What Makes a Binder Suit This Hymenobacter Surface

The surface to be covered is mostly greasy: strand edges and loops that offer leucine, proline, valine and threonine side chains, with a few polar groups and stretches of open backbone between them. It belongs to a DUF4280 domain-containing protein from Hymenobacter, and the binder is a small helical protein of 86 residues.

Target sequence: MADRPSHEYIQAGALLQCDKGSLPCPLSVPPRTPTVGGQPWCNTNDRDPVVNRLNFGVCAVTQKACPATCQPTQWQNVQTSVDVAGRPALLDSSFIMCAVGGRLTFLTSGQLV

Starting binder sequence: QRYMSVERAVEVLRILREAVRRAAGDPENQEALAEAIRIFAERSRRFKRFRRYRRALRELREEMRRHFSPAAMERSRDAFEYILDN

A model of the two together, with the target as the first chain:
Amino acid sequence: MADRPSHEYIQAGALLQCDKGSLPCPLSVPPRTPTVGGQPWCNTNDRDPVVNRLNFGVCAVTQKACPATCQPTQWQNVQTSVDVAGRPALLDSSFIMCAVGGRLTFLTSGQLV
Amino acid sequence: QRYMSVERAVEVLRILREAVRRAAGDPENQEALAEAIRIFAERSRRFKRFRRYRRALRELREEMRRHFSPAAMERSRDAFEYILDN
Repeated sequence: MADRPSHEYIQAGALLQCDKGSLPCPLSVPPRTPTVGGQPWCNTNDRDPVVNRLNFGVCAVTQKACPATCQPTQWQNVQTSVDVAGRPALLDSSFIMCAVGGRLTFLTSGQLV
Repeated sequence: QRYMSVERAVEVLRILREAVRRAAGDPENQEALAEAIRIFAERSRRFKRFRRYRRALRELREEMRRHFSPAAMERSRDAFEYILDN
């Protein structure tokens, strides 16, 4: 049975890392509910380099700045049973592949430790 | 309850320190990274009682002082002072 304790949900300010990037990036989230401590939860729409301010520095694949080439695909391993503003919530174990070749994962959930 | 361990927090600080070295000479990346550092420091400050956490955070601050503009440093100044200078 795979019912181990749940992972943490992701809030605005969670740190993302791209395995092809040179810098981690805080995930900026547009205003929405629910919030915890004034910070909105993230959902599967939080994959837009402009809206979510994704920037992982210089990309090892293209040798160009990340924002110029970043093409996030679809969040994987999400919590489909929890709705955040009409979309599934993200977990600290969620990941998203960039079409350029990078794998984006969370270093932190944005929640207090 | 589920917590980030102090070991993981130290590792995140080391990742951030390496990123500071890589962001040298790039003001836009400095701004983004300074924001990331501020957020993490504020959200992990309960670890200030651990010597290895304070050491990693101090090393990060020194790396930022070496490579970042004063404007970029100011973004995270209060978080560093709360943890290291009190």

Every structure here is modelled, and every effect described rests on how a structure prediction model rates the interface, not on a laboratory measurement. At the start, the binder's first two helices lie across target residues Leu15, Leu23, Pro24, Pro26, Leu107 and Thr108, while its Arg43 and nearby loop residues meet the target's tail around Leu112 and Val113. Each step changes the running best, and its mutations are kept only if the predicted interaction improves.

What happens when I15K and A32Q, on helices 1 and 2, are joined by K48R in a loop? Ile15 rests against the target's Leu107, Ala32 only grazes Pro26, and Lys48 touches nothing steadily. The modelled interaction gets much stronger, and all three mutations are carried forward. Gln32 now lies against Leu23, Cys25, Pro26 and Asn55, and hydrogen-bonds to the Asn55 side chain and to the backbone of Pro24 and Asn55. Lys15 keeps the Leu107 contact, and Arg48 still touches nothing. A likely reason is that glutamine's longer, polar side chain can form hydrogen bonds that alanine's cannot, though the three changes are not separated.

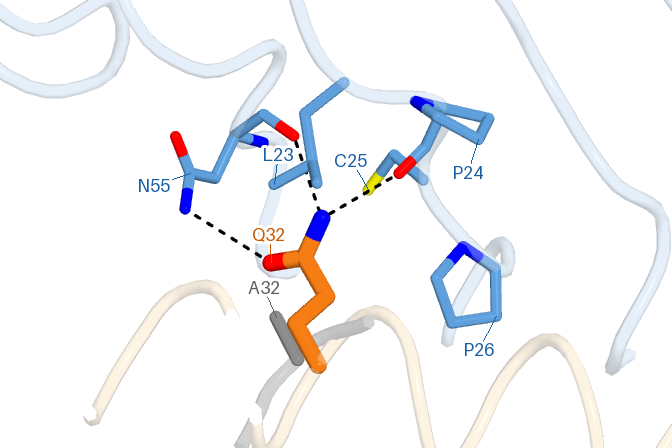
A32Q in close-up, with the old side chain gray, the new one orange, and target residues Leu23, Pro24, Cys25, Pro26 and Asn55 blue. These views use one predicted model apiece and draw its polar contacts as dashes; a bond that most other predictions lack is treated as absent in the text.

Could the helices take R22K, A23S and I39M together? Arg22 hydrogen-bonds to the backbone of the target's Ser22 and packs there, Ala23 brushes Leu23, and Ile39 sits on Gly13. This version is expected to be a weaker binder, so the running best stands. Lys22 keeps its packing but not its hydrogen bond, Ser23 has no steady contact, and Met39 adds Pro26 to Gly13. Arg43 also loses a hydrogen bond to the backbone of Ala12. The lost polar contacts may outweigh methionine's extra reach.

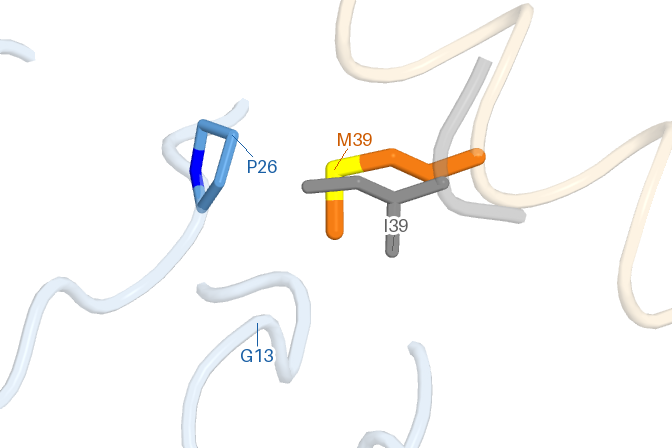
I39M beside target residues Gly13 and Pro26.

What do Q1R, R8L and Q32H do as a set? Gln1 grazes the target's Glu8, Gln111 and Leu112, Arg8 hydrogen-bonds to the backbone of Leu107, and Gln32 holds the network described above. Binding is predicted to weaken greatly. Arg1 drifts to light contacts near Arg4 and Asp92, and Leu8 touches nothing steadily. His32 keeps its backbone hydrogen bonds but loses Leu23, Pro26 and the bond to the Asn55 side chain. Leucine cannot replace arginine's hydrogen bond, which probably contributes.

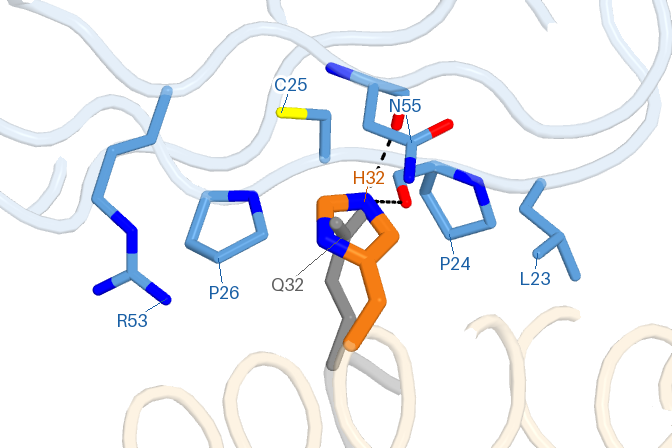
Q32H with target residues Leu23, Pro24, Cys25, Pro26, Arg53 and Asn55.

Would an aromatic ring serve at position 32, in the set Q1N, Q32F and I39V? The residues replaced are Gln1, with its light loop contacts, Gln32, with its hydrogen bonds and packing, and Ile39, against the target's Gly13. The modelled interaction gets far weaker, and the prediction settles on no reliable placement, so no new contacts can be read. Phenylalanine's side chain cannot hydrogen-bond as glutamine's does, a plausible part of the loss.

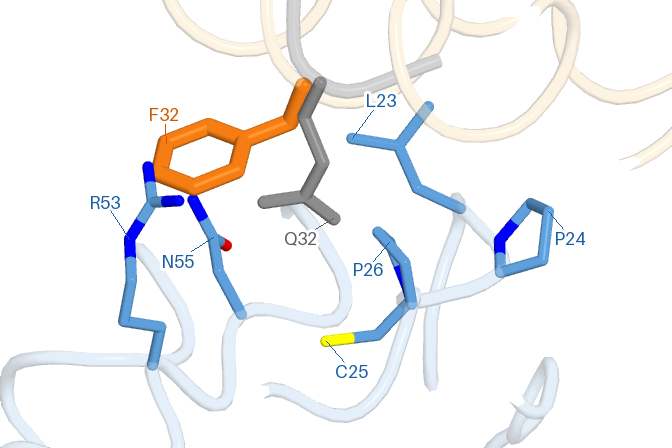
Q32F with target residues Leu23, Pro24, Cys25, Pro26, Arg53 and Asn55.

How does helix 2 respond to N29L, Q32H and I39T? Asn29 packs on the target's Leu23 and hydrogen-bonds to Asn55, Gln32 bonds to that same Asn55, and Ile39 covers Gly13. This variant is expected to be a much weaker binder, again without a dependable pose. Leucine gives up the hydrogen-bonding group of Asn29, which may hurt beside a polar asparagine, but the shares of the three mutations cannot be told apart.

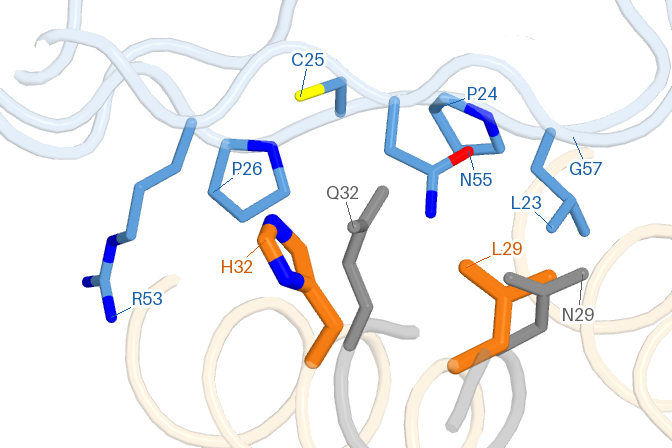
N29L and Q32H with target residues Leu23, Pro24, Cys25, Pro26, Arg53, Asn55 and Gly57.

Can charge be placed along the helices with R22E and A36R, alongside L16F? Leu16 lightly meets the target's Leu15 and Pro24, Arg22 bonds to the backbone of Ser22, and Ala36 packs on Pro26. Binding is predicted to weaken sharply, and the variant's position is too uncertain to describe. One reasonable inference is that a large, charged arginine suits the nonpolar spot under Ala36 poorly.

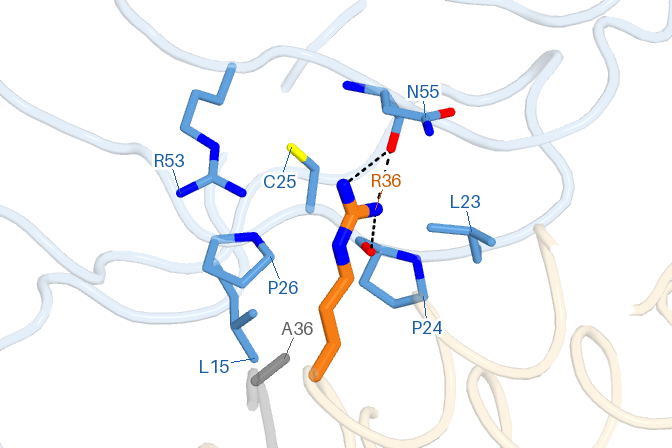
A36R with target residues Leu15, Leu23, Pro24, Cys25, Pro26, Arg53 and Asn55.

What follows from L33F, A36I and R43T? Leu33 lies on the target's Leu23 and Pro24, and Ala36 on Pro26. Arg43 hydrogen-bonds to the backbone of Ala12 and Gly110, packs on Gln39, Gly110 and Leu112, and pairs backbone to backbone with Val113. The modelled interaction becomes much weaker, with no trusted arrangement of the complex. Threonine is too short to replace all that arginine does, though the two bulkier neighbors may matter as well.

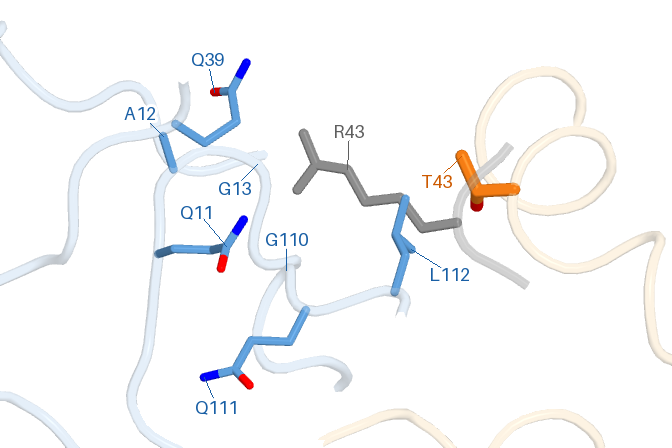
R43T with target residues Gln11, Ala12, Gly13, Gln39, Gly110, Gln111 and Leu112.

Does R43T fare differently beside M4L and E42Y? Met4 packs on the target's Val113, Glu42 has no steady contact, and Arg43 holds the tail as before. The result is expected to be a far weaker binder. This time the contacts can be read: Thr43 only skims Gln111 and Leu112, while Leu4 and Tyr42 hold nothing steadily. Phe40 gains Leu15, but Val12 and Lys15 lose their strand contacts. The loss of arginine's hydrogen bonds is a likely contributor.

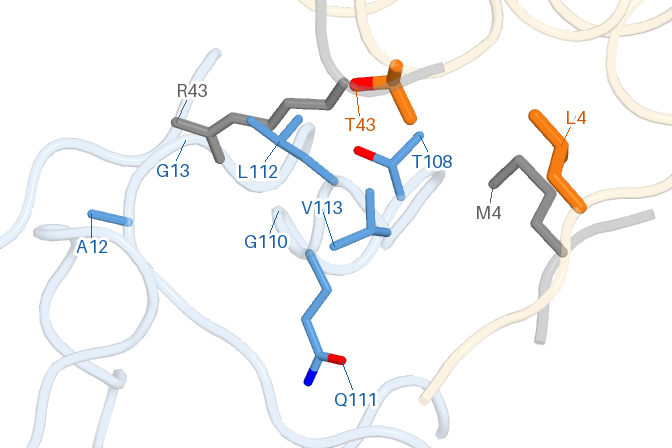
M4L and R43T with target residues Ala12, Gly13, Thr108, Gly110, Gln111, Leu112 and Val113.

Might a greasy side chain work at 43, in F40L, R43I and S44D? Phe40 packs on the target's Thr108, Arg43 bonds and packs around the tail, and Ser44 touches Val113 lightly. Binding is again predicted to weaken by a wide margin. Ile43 still packs on Leu112 but has no hydrogen bonds, Leu40 makes only slight contact with Leu15 and Thr108, and Asp44 holds nothing. Isoleucine's nonpolar side chain can satisfy the leucine but not the open backbone, a fair partial explanation.

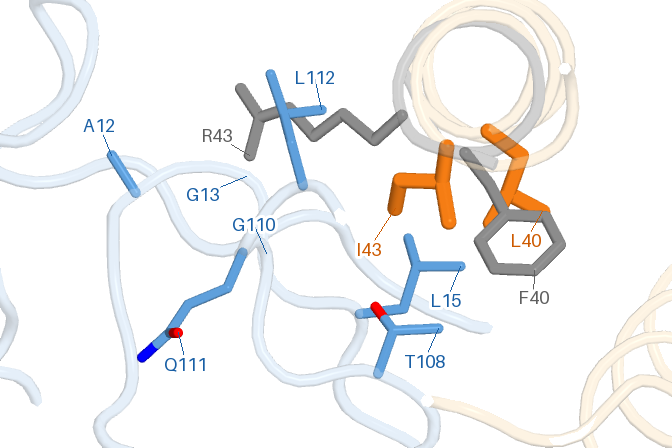
F40L and R43I with target residues Ala12, Gly13, Leu15, Thr108, Gly110, Gln111 and Leu112.

What of M4E, A19L and F47L? Met4 and Phe47 both pack on the target's Val113, and Ala19 packs on Pro24. The modelled interaction gets weaker, though not drastically. Leu19 and Leu47 keep their contacts, while Glu4 loses its own. Elsewhere, Arg22 lets go of Ser22 and Asn29 loses its bond to Asn55. A charged glutamate is a poor match for valine, which may explain some of the drop.

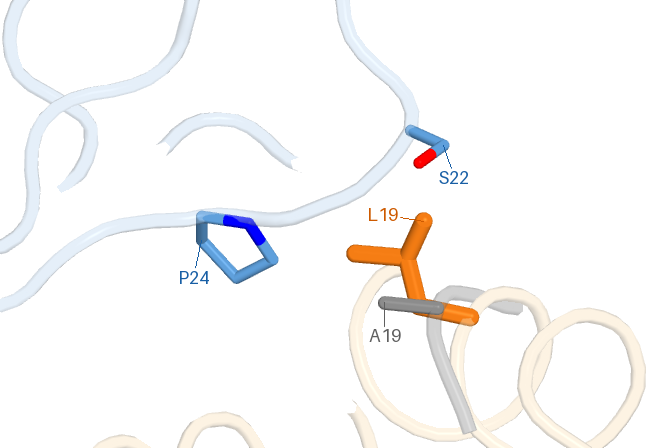
A19L with target residues Ser22 and Pro24.

Is tryptophan an option at 43, with Y3R and A36Q? Tyr3 packs on the target's Glu8, Ala36 on Pro26, and Arg43 makes its usual bonds. The trio is expected to bind much more weakly, and its pose is unresolved. Tryptophan brings bulk but no positive charge and fewer hydrogen-bonding groups, so it probably cannot do arginine's work.

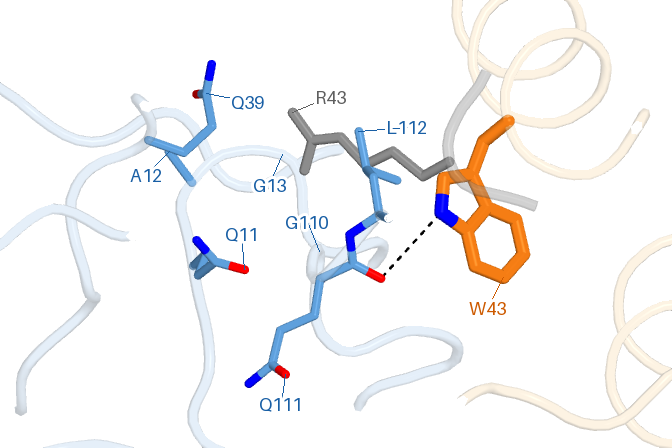
R43W with target residues Gln11, Ala12, Gly13, Gln39, Gly110, Gln111 and Leu112.

How do Q1Y, R22E and A36M behave together? Gln1 has only slight contacts, Arg22 bonds to the backbone of the target's Ser22, and Ala36 lies on Pro26. Binding is predicted to weaken strongly, with no clear view of the new interface. Methionine is nonpolar like alanine but far larger, so size could be a problem at 36; the swapped charge at 22 is an equally open suspect.

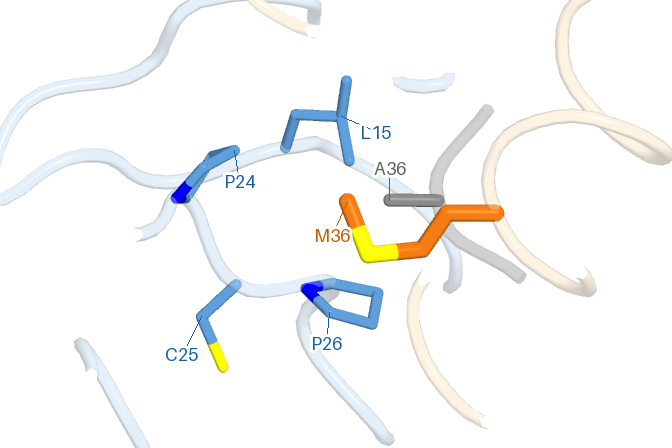
A36M with target residues Leu15, Pro24, Cys25 and Pro26.

Can A36N, F40L and R43F share helix 2? They replace Ala36 on the target's Pro26, Phe40 on Thr108, and Arg43 with its bonds to Ala12 and Gly110. The modelled interaction is far weaker, and the model commits to no placement. Phenylalanine's side chain has no hydrogen-bonding group to offer in arginine's place, the simplest inference here.

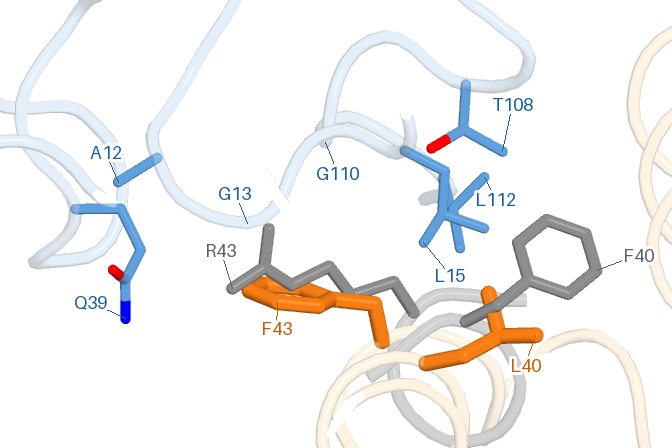
F40L and R43F with target residues Ala12, Gly13, Leu15, Gln39, Thr108, Gly110 and Leu112.

What if Y3A and K15A trim two contacts while Q32R adds charge? Tyr3 packs on the target's Glu8, Lys15 on Leu107, and Gln32 on its cluster around Asn55. A much weaker binder is expected, and its contacts cannot be trusted enough to list. The two alanines are too small to reach as far as the residues they replace, which may account for part of this.

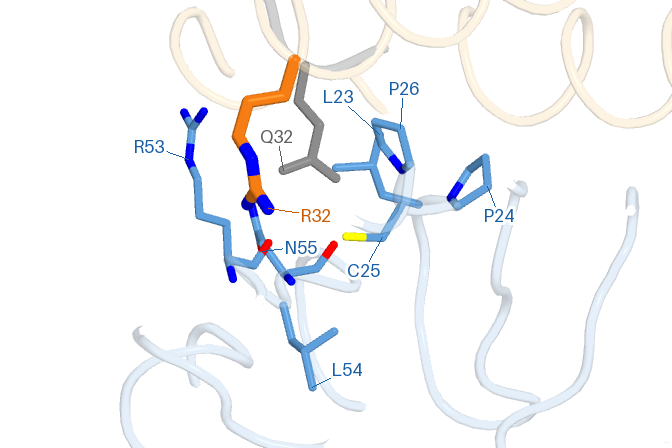
Q32R, laid onto the earlier design's pose, with target residues Leu23, Pro24, Cys25, Pro26, Arg53, Leu54 and Asn55.

What does A23V bring, with F50E and S76A? Ala23 only brushes the target's Leu23, and neither Phe50 nor Ser76 has a steady contact. The modelled interaction gets stronger, so this trio joins the running best. Val23 now packs on Leu23, and Ala36 gains Leu15, while Lys15 loses Leu107 and Leu33 loses Leu23. Valine's larger nonpolar side chain suits a leucine, a likely but unisolated benefit; Glu50 and Ala76 still touch nothing.

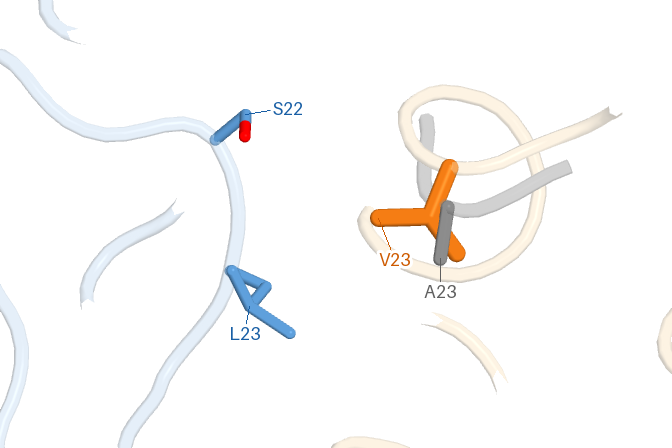
A23V with target residues Ser22 and Leu23.

Could valine also serve at 32, in M4R, R8K and Q32V? Met4 packs on the target's Val113, Arg8 bonds to the backbone of Leu107, and Gln32 holds its network. Binding is predicted to weaken severely. Lys8 keeps the backbone bond, but Arg4 merely grazes Pro5, and Val32 only skims Leu23 and Asn55. Valine is shorter than glutamine and cannot hydrogen-bond through its side chain, a probable factor.

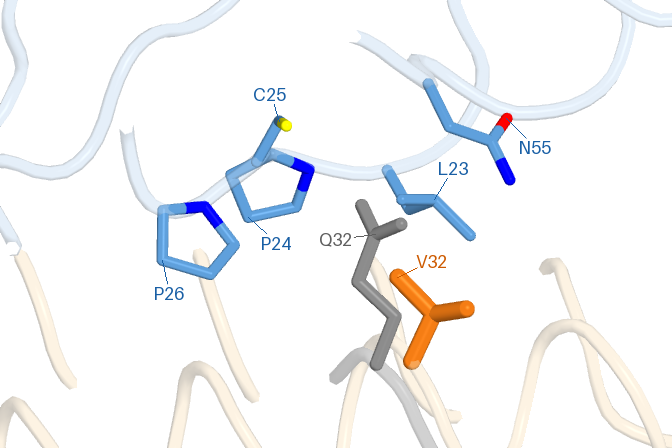
Q32V with target residues Leu23, Pro24, Cys25, Pro26 and Asn55.

What changes with R2H, F47A and S69T? Arg2 packs on the target's Glu8 and forms a salt bridge with Asp92, Phe47 packs on Val113, and Ser69 touches nothing. The set is expected to be a stronger binder and becomes the running best. His2 gives up the salt bridge but hydrogen-bonds to Glu8 and packs there. Ala47 still packs on Val113 and now pairs with it backbone to backbone, as does Arg45, while Arg46 loses its side-chain contacts there. Histidine's polar ring suits an acidic glutamate, but the contacts are traded as much as gained, so the cause stays uncertain.

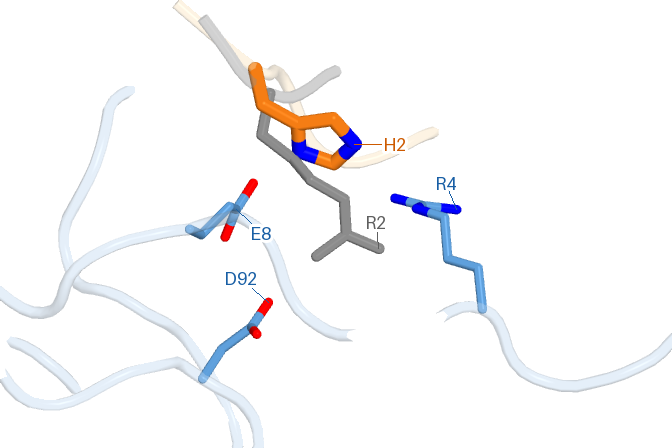
R2H with target residues Arg4, Glu8 and Asp92.

Does restoring arginine with H2R matter, alongside Q32F and R45G? His2 bonds to the target's Glu8, Gln32 to Pro24 and Asn55, and Arg45 packs on Leu112 and pairs with the backbone of Val113. The modelled interaction gets weaker. Arg2 hardly meets Glu8, and Gly45 only skims the tail. Phe32 keeps all of its packing but none of its hydrogen bonds, which suggests that packing alone is not enough there.

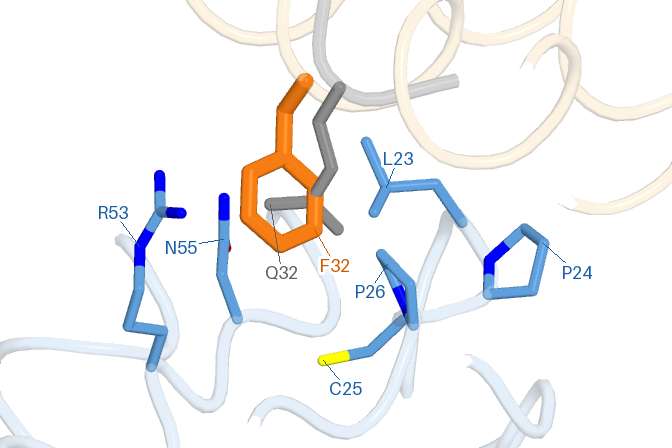
Q32F with target residues Leu23, Pro24, Cys25, Pro26, Arg53 and Asn55.

And Y3F, L16G and Q32W? Tyr3 now packs on the target's Leu112, Leu16 grazes Leu15 and Pro24, and Gln32 keeps its network. Binding is predicted to weaken greatly, and no firm pose emerges. Tryptophan is much bulkier than glutamine and lacks its amide, while glycine removes a side chain altogether; either may contribute.

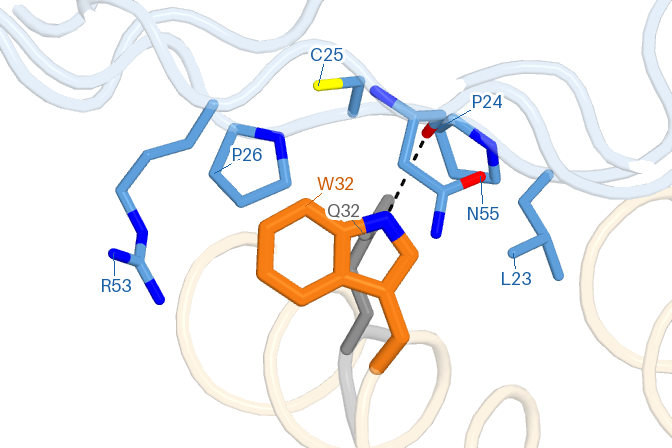
Q32W with target residues Leu23, Pro24, Cys25, Pro26, Arg53 and Asn55.

The overall best is therefore the running best that came from R2H, F47A and S69T. It also carries I15K, A23V, A32Q, K48R, F50E and S76A, and is expected to be a far stronger binder than the starting design.

Final binder sequence: QHYMSVERAVEVLRKLREAVRRVAGDPENQEQLAEAIRIFAERSRRARRERRYRRALRELREEMRRHFTPAAMERARDAFEYILDN

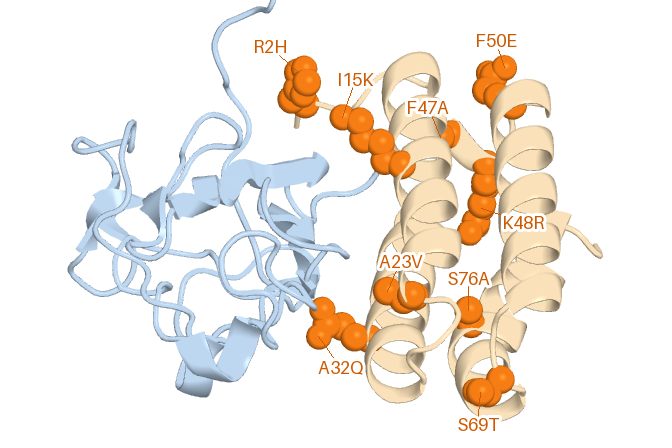
The whole final complex, with the target pale blue, the binder pale orange, and the side chains that differ from the start shown as orange spheres.

What does this target want from a binder? The predictions favor a polar side chain at 32 that can both pack and hydrogen-bond around Pro24 and Asn55. Glutamine does this, and every step replacing it with histidine, phenylalanine, arginine, valine or tryptophan loses. They favor arginine at 43, where the target's tail offers backbone to bond and Leu112 to pack on; threonine, isoleucine, tryptophan and phenylalanine all appear in weaker sets. Small alanine at 36 looks best left alone, since larger or polar substitutes come only with losses. A modest nonpolar residue at 23 suits Leu23, and Met4 and Phe40 are worth keeping against Val113 and Thr108. Arg22 and Asn29 supply further polar contacts, and histidine at 2 can bond to Glu8. What to avoid is giving up hydrogen bonds for grease alone, or placing charge against the nonpolar patches. Because mutations always arrive in threes, these are leanings about positions, not proof for any single change.